The target is a CYTH domain-containing protein from Fulvimarina pelagi, shown in a sequence that may cover just one domain.

Target sequence: MRESGVLAGIVLMAPDIEVHAILWKRGPKRKLPRFKVFARMPVGTGDRGETSFGMAQEIERKFLVKSDGWREEADEGTRIEQFYLFVAENRTCRVRIKDGETARLTVKTGTGIARGEYEIDIPTSDAEALRVARIGAAIEKTRYRVPLGKLTVEVDVFSGALEKLVLAEIEIPTVDHEVVLPDYLGREVMGDPAYTNARMALDGRPHGDTSS

Its site includes strands bearing Leu85, Phe86, Arg91, Leu105, Val107, Tyr118 and Ile120, a helical stretch from Asp126 to Ala133, and neighboring loops. The binder is a 71-residue minibinder that meets this surface with its own strands.

Starting binder: RRRRRRRRRRYTEVQRVPLDDDTALFVRLTIDVVISSSGSGSRTITITVRVRARREGGRTEFEETETFTFR

Predicted starting complex, target first:
Amino acid sequence: MRESGVLAGIVLMAPDIEVHAILWKRGPKRKLPRFKVFARMPVGTGDRGETSFGMAQEIERKFLVKSDGWREEADEGTRIEQFYLFVAENRTCRVRIKDGETARLTVKTGTGIARGEYEIDIPTSDAEALRVARIGAAIEKTRYRVPLGKLTVEVDVFSGALEKLVLAEIEIPTVDHEVVLPDYLGREVMGDPAYTNARMALDGRPHGDTSS
Amino acid sequence: RRRRRRRRRRYTEVQRVPLDDDTALFVRLTIDVVISSSGSGSRTITITVRVRARREGGRTEFEETETFTFR
Repeated sequence: MRESGVLAGIVLMAPDIEVHAILWKRGPKRKLPRFKVFARMPVGTGDRGETSFGMAQEIERKFLVKSDGWREEADEGTRIEQFYLFVAENRTCRVRIKDGETARLTVKTGTGIARGEYEIDIPTSDAEALRVARIGAAIEKTRYRVPLGKLTVEVDVFSGALEKLVLAEIEIPTVDHEVVLPDYLGREVMGDPAYTNARMALDGRPHGDTSS
Repeated sequence: RRRRRRRRRRYTEVQRVPLDDDTALFVRLTIDVVISSSGSGSRTITITVRVRARREGGRTEFEETETFTFR
């Protein structure tokens, strides 16, 4: 909990330098309490931009989806295929292919406050070559973006090994941000490891899931 | 008969991260993927992640490398 709300890309050795540019899209807000790895000078040199000292935090809530009402305002969807090369408690390596057109390799390391997330574009041909080395099942889903006021709901419709599973994620600006949940959302599953992509790739669809 | 026993691919990306109005951090991420095959046909994958960061116009201020191997 105390550590779960904080995600730094890489905890820097150099003081006051934050290295999470490529991987910090959804990290907690500013600075880890124990390491002041961020920032420009501690002397309060002009802090502009949304992410300077008000470091952007990408906080998500995750829900089962219980009905189809979201489809009326959804976009066209993005096809996502992903698979894991390695999954362990403190390390994962994942390849994700979007619409068959772009691919990314993501390496996550560490635990708690010292977590790193490194993501880099790779050629789609390389992603296909790596597929034979996957562990577990490939995750196949279509991600739709659905407006919700100023927020966006990402609705993932799974297929293949996880067929019939539908999950939604909502990125919120702060942990206390109030969200009027649309009627199509069901039980919140954020924090349940069974609903992580890595665990589902290895263990299949979570048990007792009756989402519609 | 295949000739490859060890295949290496290297991916590098540089991103500019603004720190404030006047300064930025350049972050270079390099990921090496090495896939090795033994005579028994087993396969080993080695991932090496290297991150280097420097202030714009400055010297390298941070560098870290992590390597892990799995099957």

All structures and binding effects here come from computation, not experiment. Each round makes substitutions in the reference, the best binder so far.

Problem: Does changing aspartate 20 to glycine and leucine 29 to methionine gain or lose affinity?

Solution: It loses predicted affinity. Met29, on the second strand, keeps leucine's contacts with target Tyr118 and Ile120 and adds Phe35 as the binder shifts. Position 20 makes no lasting contact either way, so the contacts do not explain the loss. The starting binder remains the reference.

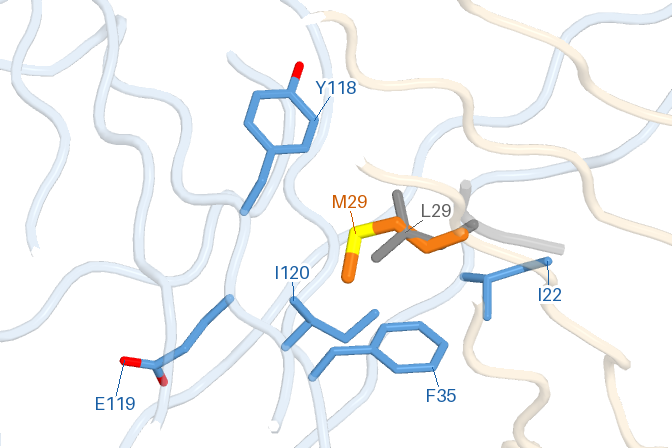
Leucine 29 to methionine near target Phe35, Tyr118 and Ile120, with the old side chain gray, the new one orange and target residues blue. Each close-up shows one of several predicted models, with close polar atoms joined by dashes; the text counts only contacts that most of the models share.

Problem: Do alanine 53 to valine and phenylalanine 62 to tyrosine disrupt association with the target?

Solution: No, association is predicted to improve. Val53, on the third strand, reaches target Val19, where alanine had no stable partner. On the fourth strand, the ring at 62 moves from target Ile10 and Leu12 to Val19. The binder repositions, and its Glu13 gains a hydrogen bond to the backbone of target Asp121. Covering the greasy valine may help. Both substitutions enter the reference.

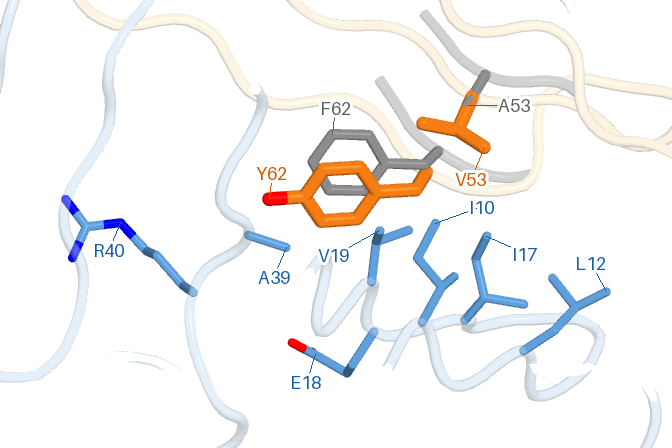
Phenylalanine 62 to tyrosine and alanine 53 to valine, with target Ile10, Leu12 and Val19.

Problem: If I introduce tyrosine 11 to asparagine and phenylalanine 68 to leucine, does binding go down?

Solution: Yes, predicted binding drops sharply, and the binder cannot be placed reliably. In the reference, first-strand Tyr11 rests on target Leu105, Ile120, Ile122 and Pro123 and hydrogen-bonds to Asp126. Fourth-strand Phe68 lies against target Arg91 and Thr109. Smaller side chains probably cover these surfaces poorly. Neither is kept.

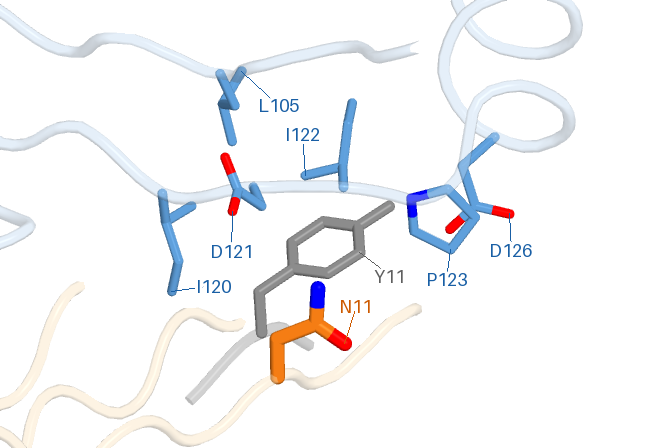
Tyrosine 11 to asparagine, overlaid on the earlier pose, with target Leu105, Ile120 and Asp126.

Problem: Give me a call on leucine 29 to methionine with valine 53 to leucine: keep, cut, or indifferent?

Solution: Cut; predicted binding is far worse, with no trustworthy arrangement of the complex. Binder Leu29 touches target Phe35 and Tyr118 in the reference, and Val53 touches target Val19. Both replacements are hydrophobic too, so shape may be the difficulty.

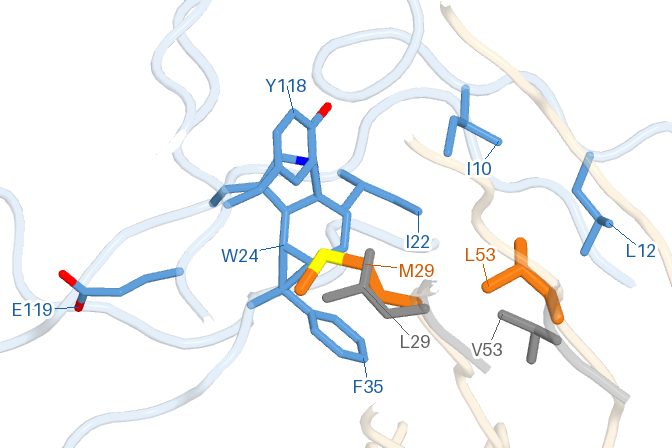
Leucine 29 to methionine and valine 53 to leucine, with target Ile10, Phe35 and Tyr118.

Problem: Tell me whether leucine 19 to serine with glutamate 64 to aspartate gains or loses affinity.

Solution: It loses affinity in the model and is dropped. The binder shifts, but neither strand position holds a target contact before or after, leaving the loss unexplained.

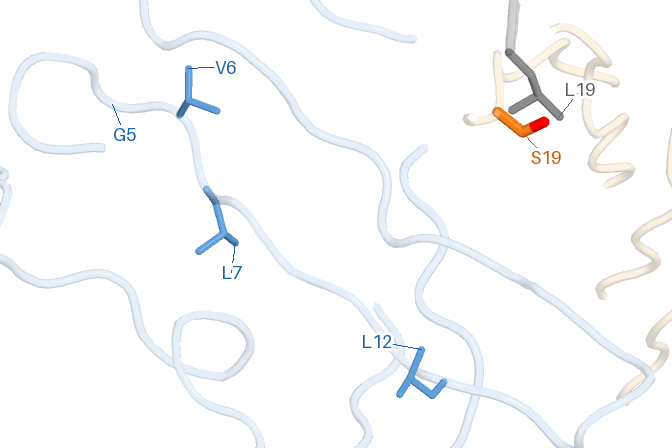
Leucine 19 to serine, with target Val6, Leu7 and Leu12.

Problem: Do threonine 67 to serine and phenylalanine 70 to arginine disrupt association?

Solution: No, they are predicted to promote it. Near the end of the fourth strand, Arg70 keeps phenylalanine's contact with target Phe86 and adds hydrogen bonds to the backbone of target Leu85 and Ala133. Arginine suits such a spot, offering a long nonpolar stem and a tip that donates hydrogen bonds. Position 67 has no stable partner, but its share cannot be separated out.

As the binder moves, its Phe68 reaches target Val107, its Arg43 switches backbone partner from target Ala133 to Val132, and its Glu13 loses the bond to target Asp121. This becomes the reference.

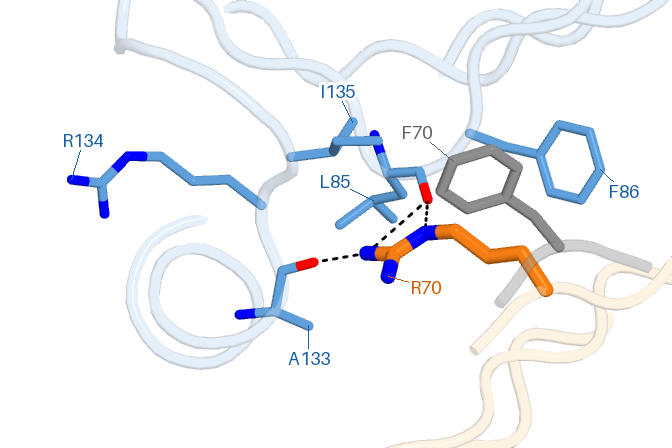
Phenylalanine 70 to arginine, with target Leu85, Phe86 and Ala133.

Problem: If I introduce tyrosine 11 to isoleucine and arginine 16 to glutamine, does binding go down?

Solution: Yes, it is predicted to fall steeply. Ile11 still touches target Ile120 and Ile122 but gives up Leu105, Pro123 and the hydrogen bond to Asp126. Position 16 has no lasting contact in either form. Hydrophobicity alone seems insufficient at 11, and the reference stands.

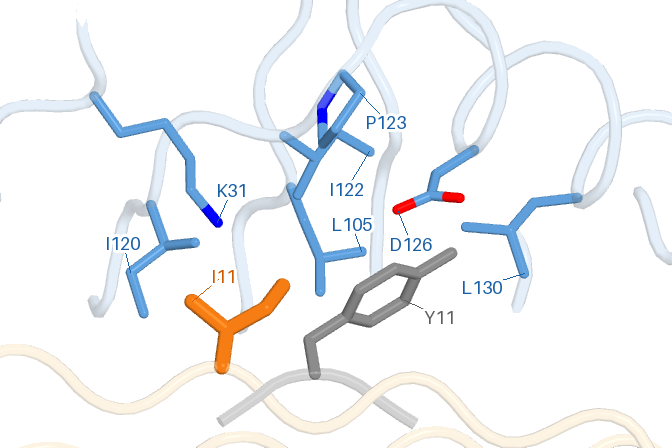
Tyrosine 11 to isoleucine, with target Ile120, Ile122 and Asp126.

Problem: Keep, cut, or indifferent: tyrosine 11 to phenylalanine, glutamate 13 to phenylalanine, isoleucine 35 to serine and arginine 70 to phenylalanine?

Solution: Cut; predicted binding worsens greatly, and the binder's placement is uncertain. Phenylalanine can supply neither the hydrogen bond from 11 to target Asp126 nor those from 70 to the target backbone. The reference's Glu13 also touches target Ile120, and its Ile35 grazes target Leu130 and Ala133, so blame cannot be assigned to one change.

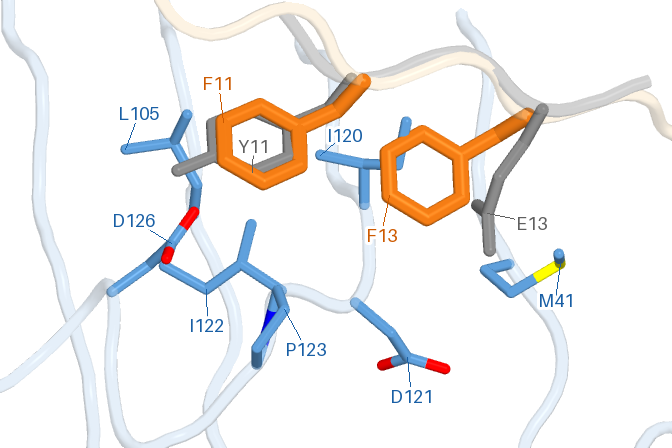
Tyrosine 11 and glutamate 13, each to phenylalanine, overlaid on the earlier pose, with target Ile120 and Asp126.

Problem: Is affinity gained or lost with glutamine 15 to phenylalanine, valine 49 to isoleucine, tyrosine 62 to leucine and phenylalanine 68 to glutamate?

Solution: Much predicted affinity is lost, and no dependable pose emerges. In the reference, Gln15 has no stable partner, Tyr62 only brushes target Ile17, and Val49 meets target Val107 and Tyr118. Binder Phe68 spans target Phe86, Arg91, Val107 and Thr109. Putting a charge on that partly greasy patch is one plausible cost. None is kept.

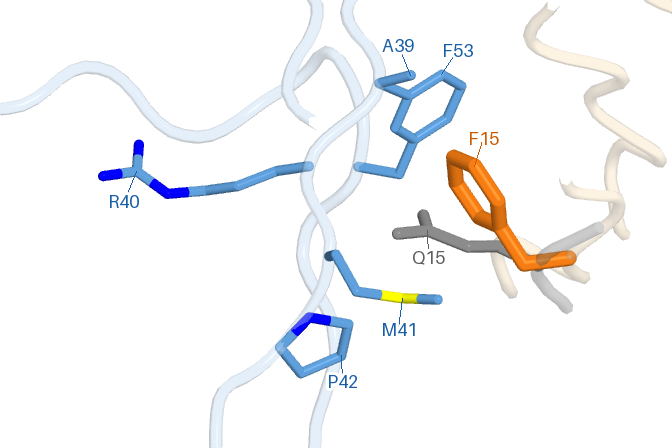
Glutamine 15 to phenylalanine, overlaid on the earlier pose, with target Arg40, Met41 and Phe53.

Problem: Do glutamine 15 to isoleucine and phenylalanine 68 to isoleucine disrupt association?

Solution: Yes, severely, by prediction. Ile68 retains target Phe86 and Arg91 but loses Val107 and Thr109, while position 15 still lacks a partner. The shifted binder gains a hydrogen bond from its Glu66 to target Thr111, yet the variant is discarded. A broad ring apparently fits position 68 better.

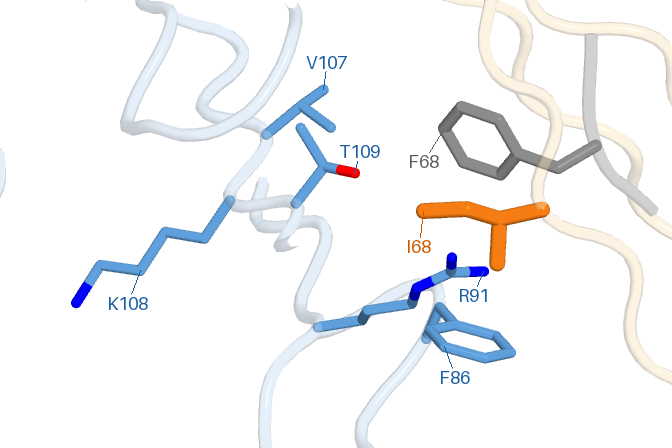
Phenylalanine 68 to isoleucine, with target Phe86, Arg91, Val107 and Thr109.

Problem: If I introduce tyrosine 11 to glutamate and arginine 43 to leucine, does binding go down?

Solution: Yes, modelled binding drops heavily, with no credible placement. Glu11 would bring negative charge beside target Asp126 and its nonpolar neighbors. On the third strand, leucine cannot replace arginine's hydrogen bond to the backbone of target Val132. Either could hurt, and both are rejected.

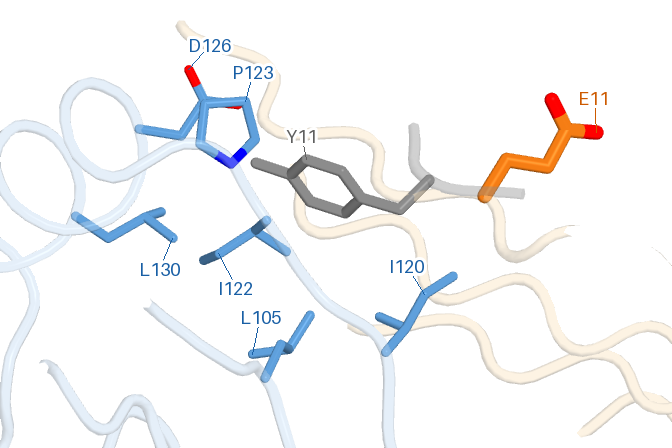
Tyrosine 11 to glutamate, overlaid on the earlier pose, with target Leu105, Ile120 and Asp126.

Problem: What is the call on isoleucine 31 to phenylalanine with valine 51 to proline?

Solution: Cut; predicted binding worsens. Second-strand Phe31 keeps target Leu105, Val107 and Ile120 and adds Tyr118 and Glu119. However, the binder shifts, parting its Tyr11 from target Leu105 and its Ile47 from target Val107. The ring may crowd its neighbors. Pro51 still touches target Tyr118, but lacks a backbone NH and may weaken the third strand.

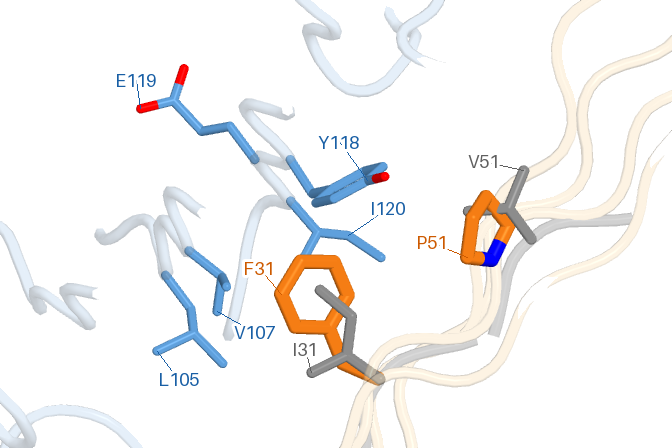
Isoleucine 31 to phenylalanine and valine 51 to proline, with the old binder overlaid on the new pose, near target Val107 and Tyr118.

Problem: Does arginine 16 to glutamine with leucine 25 to methionine gain or lose affinity?

Solution: Neither; predicted affinity is about the same, so the reference stays. Neither position has a lasting target contact before or after. The tolerance of Gln16 here points to Ile11 as the culprit in their earlier pairing.

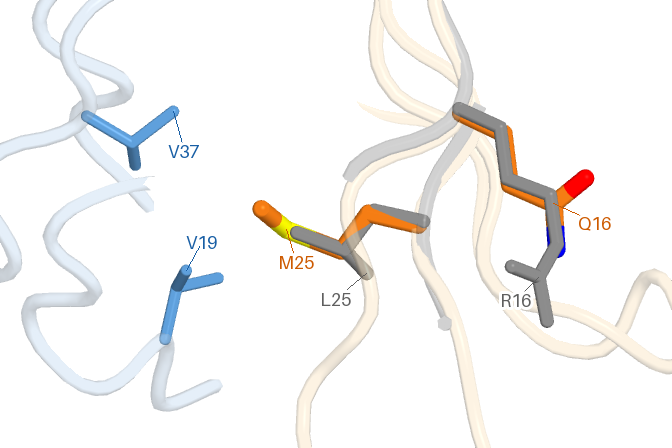
Leucine 25 to methionine and arginine 16 to glutamine, with the old binder overlaid on the new pose, near target Val19 and Val37.

Problem: Do arginine 9 to proline and isoleucine 35 to valine disrupt association?

Solution: Yes, the predicted disruption is large, and neither is kept. Binder Arg9 lies against Asp126 and Leu130 of the target helix, whereas proline only skims Asp126 and may distort the first strand. Position 35 grazes target Leu130 and Ala133 either way, making proline the likelier cause.

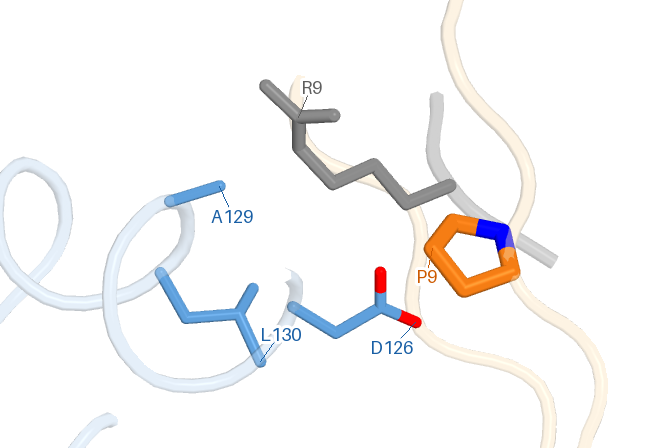
Arginine 9 to proline, with target Asp126, Ala129 and Leu130.

Problem: Does binding go down with leucine 25 to isoleucine, leucine 29 to glutamate, threonine 60 to serine and glutamate 64 to lysine?

Solution: Yes, predicted binding drops, and the reference stands. In the shifted binder, Ile25 newly meets target Val19, Ser60 brushes target Asp16 and Ile17, and Lys64 brushes target Phe38. Glu29 still touches target Tyr118, where a charge may fit less well than leucine, though the contacts show no clear cause.

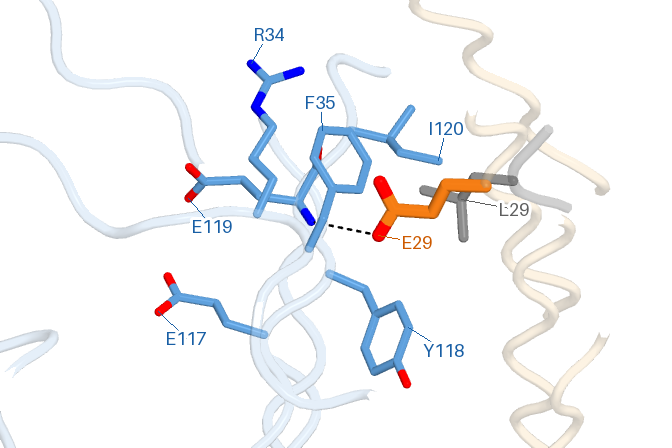
Leucine 29 to glutamate, with the old binder overlaid on the new pose, near target Phe35, Tyr118 and Ile120.

Problem: Give me a call on arginine 9 to phenylalanine, tyrosine 11 to tryptophan, glutamate 13 to aspartate and valine 27 to glutamine.

Solution: Keep; predicted binding improves. Phe9 retains target Asp126 and Leu130 and adds Ala129. Trp11 trades target Pro123 for Leu130 while holding Leu105, Ile120, Ile122 and the hydrogen bond to Asp126, which its ring NH can donate. Asp13 still touches target Ile120, and position 27 remains without a partner. Better coverage of the helix may explain the gain, but no substitution is tested alone. All become part of the reference.

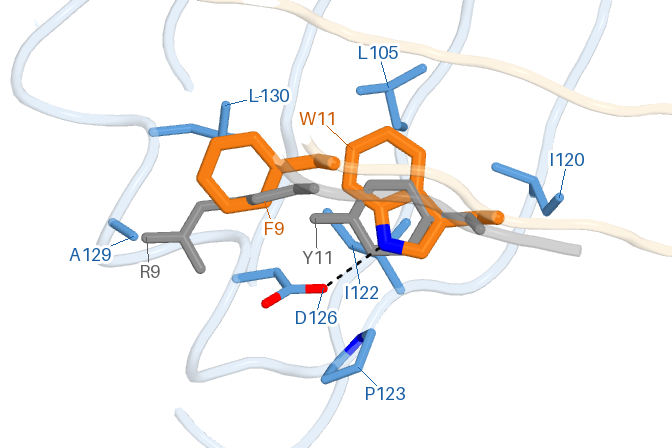
Tyrosine 11 to tryptophan and arginine 9 to phenylalanine, with target Asp126, Ala129 and Leu130.

That reference is the best design overall, predicted to bind far better than the start, with a confidently modelled interface. It carries Phe9, Trp11, Asp13, Gln27, Val53, Tyr62, Ser67 and Arg70.

Final binder: RRRRRRRRFRWTDVQRVPLDDDTALFQRLTIDVVISSSGSGSRTITITVRVRVRREGGRTEYEETESFTRR

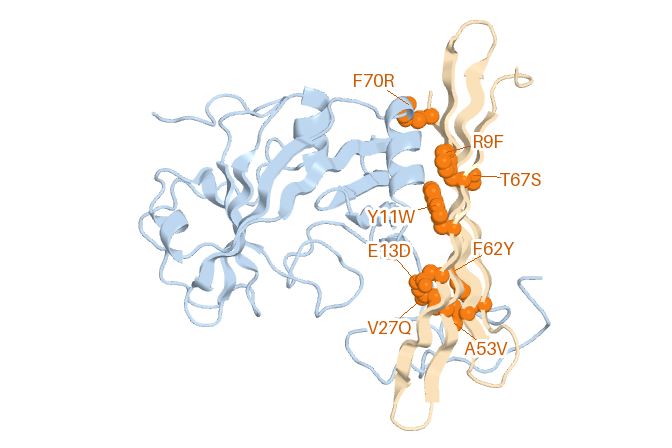
The whole final complex, with the target pale blue, the binder pale orange and side chains that differ from the start as orange spheres.

The predictions favor a large ring that can donate a hydrogen bond at binder position 11, covering target Leu105, Ile120 and Ile122 while bonding to Asp126. They favor phenylalanine at 9 against the target helix, and at 68 over target Phe86, Arg91 and Val107. Arginines at 43 and 70 suit the target backbone around Val132, Ala133 and Leu85. In between, the best design uses aliphatic side chains at 29, 31, 47, 49 and 51 against the target's strands.

Since the substitutions all come in groups, the cautions are inferences. The predictions argue against losing the ring or the donor at 11, shrinking or charging 68, putting methionine or glutamate at 29, enlarging 31, and placing proline in the contacting strands.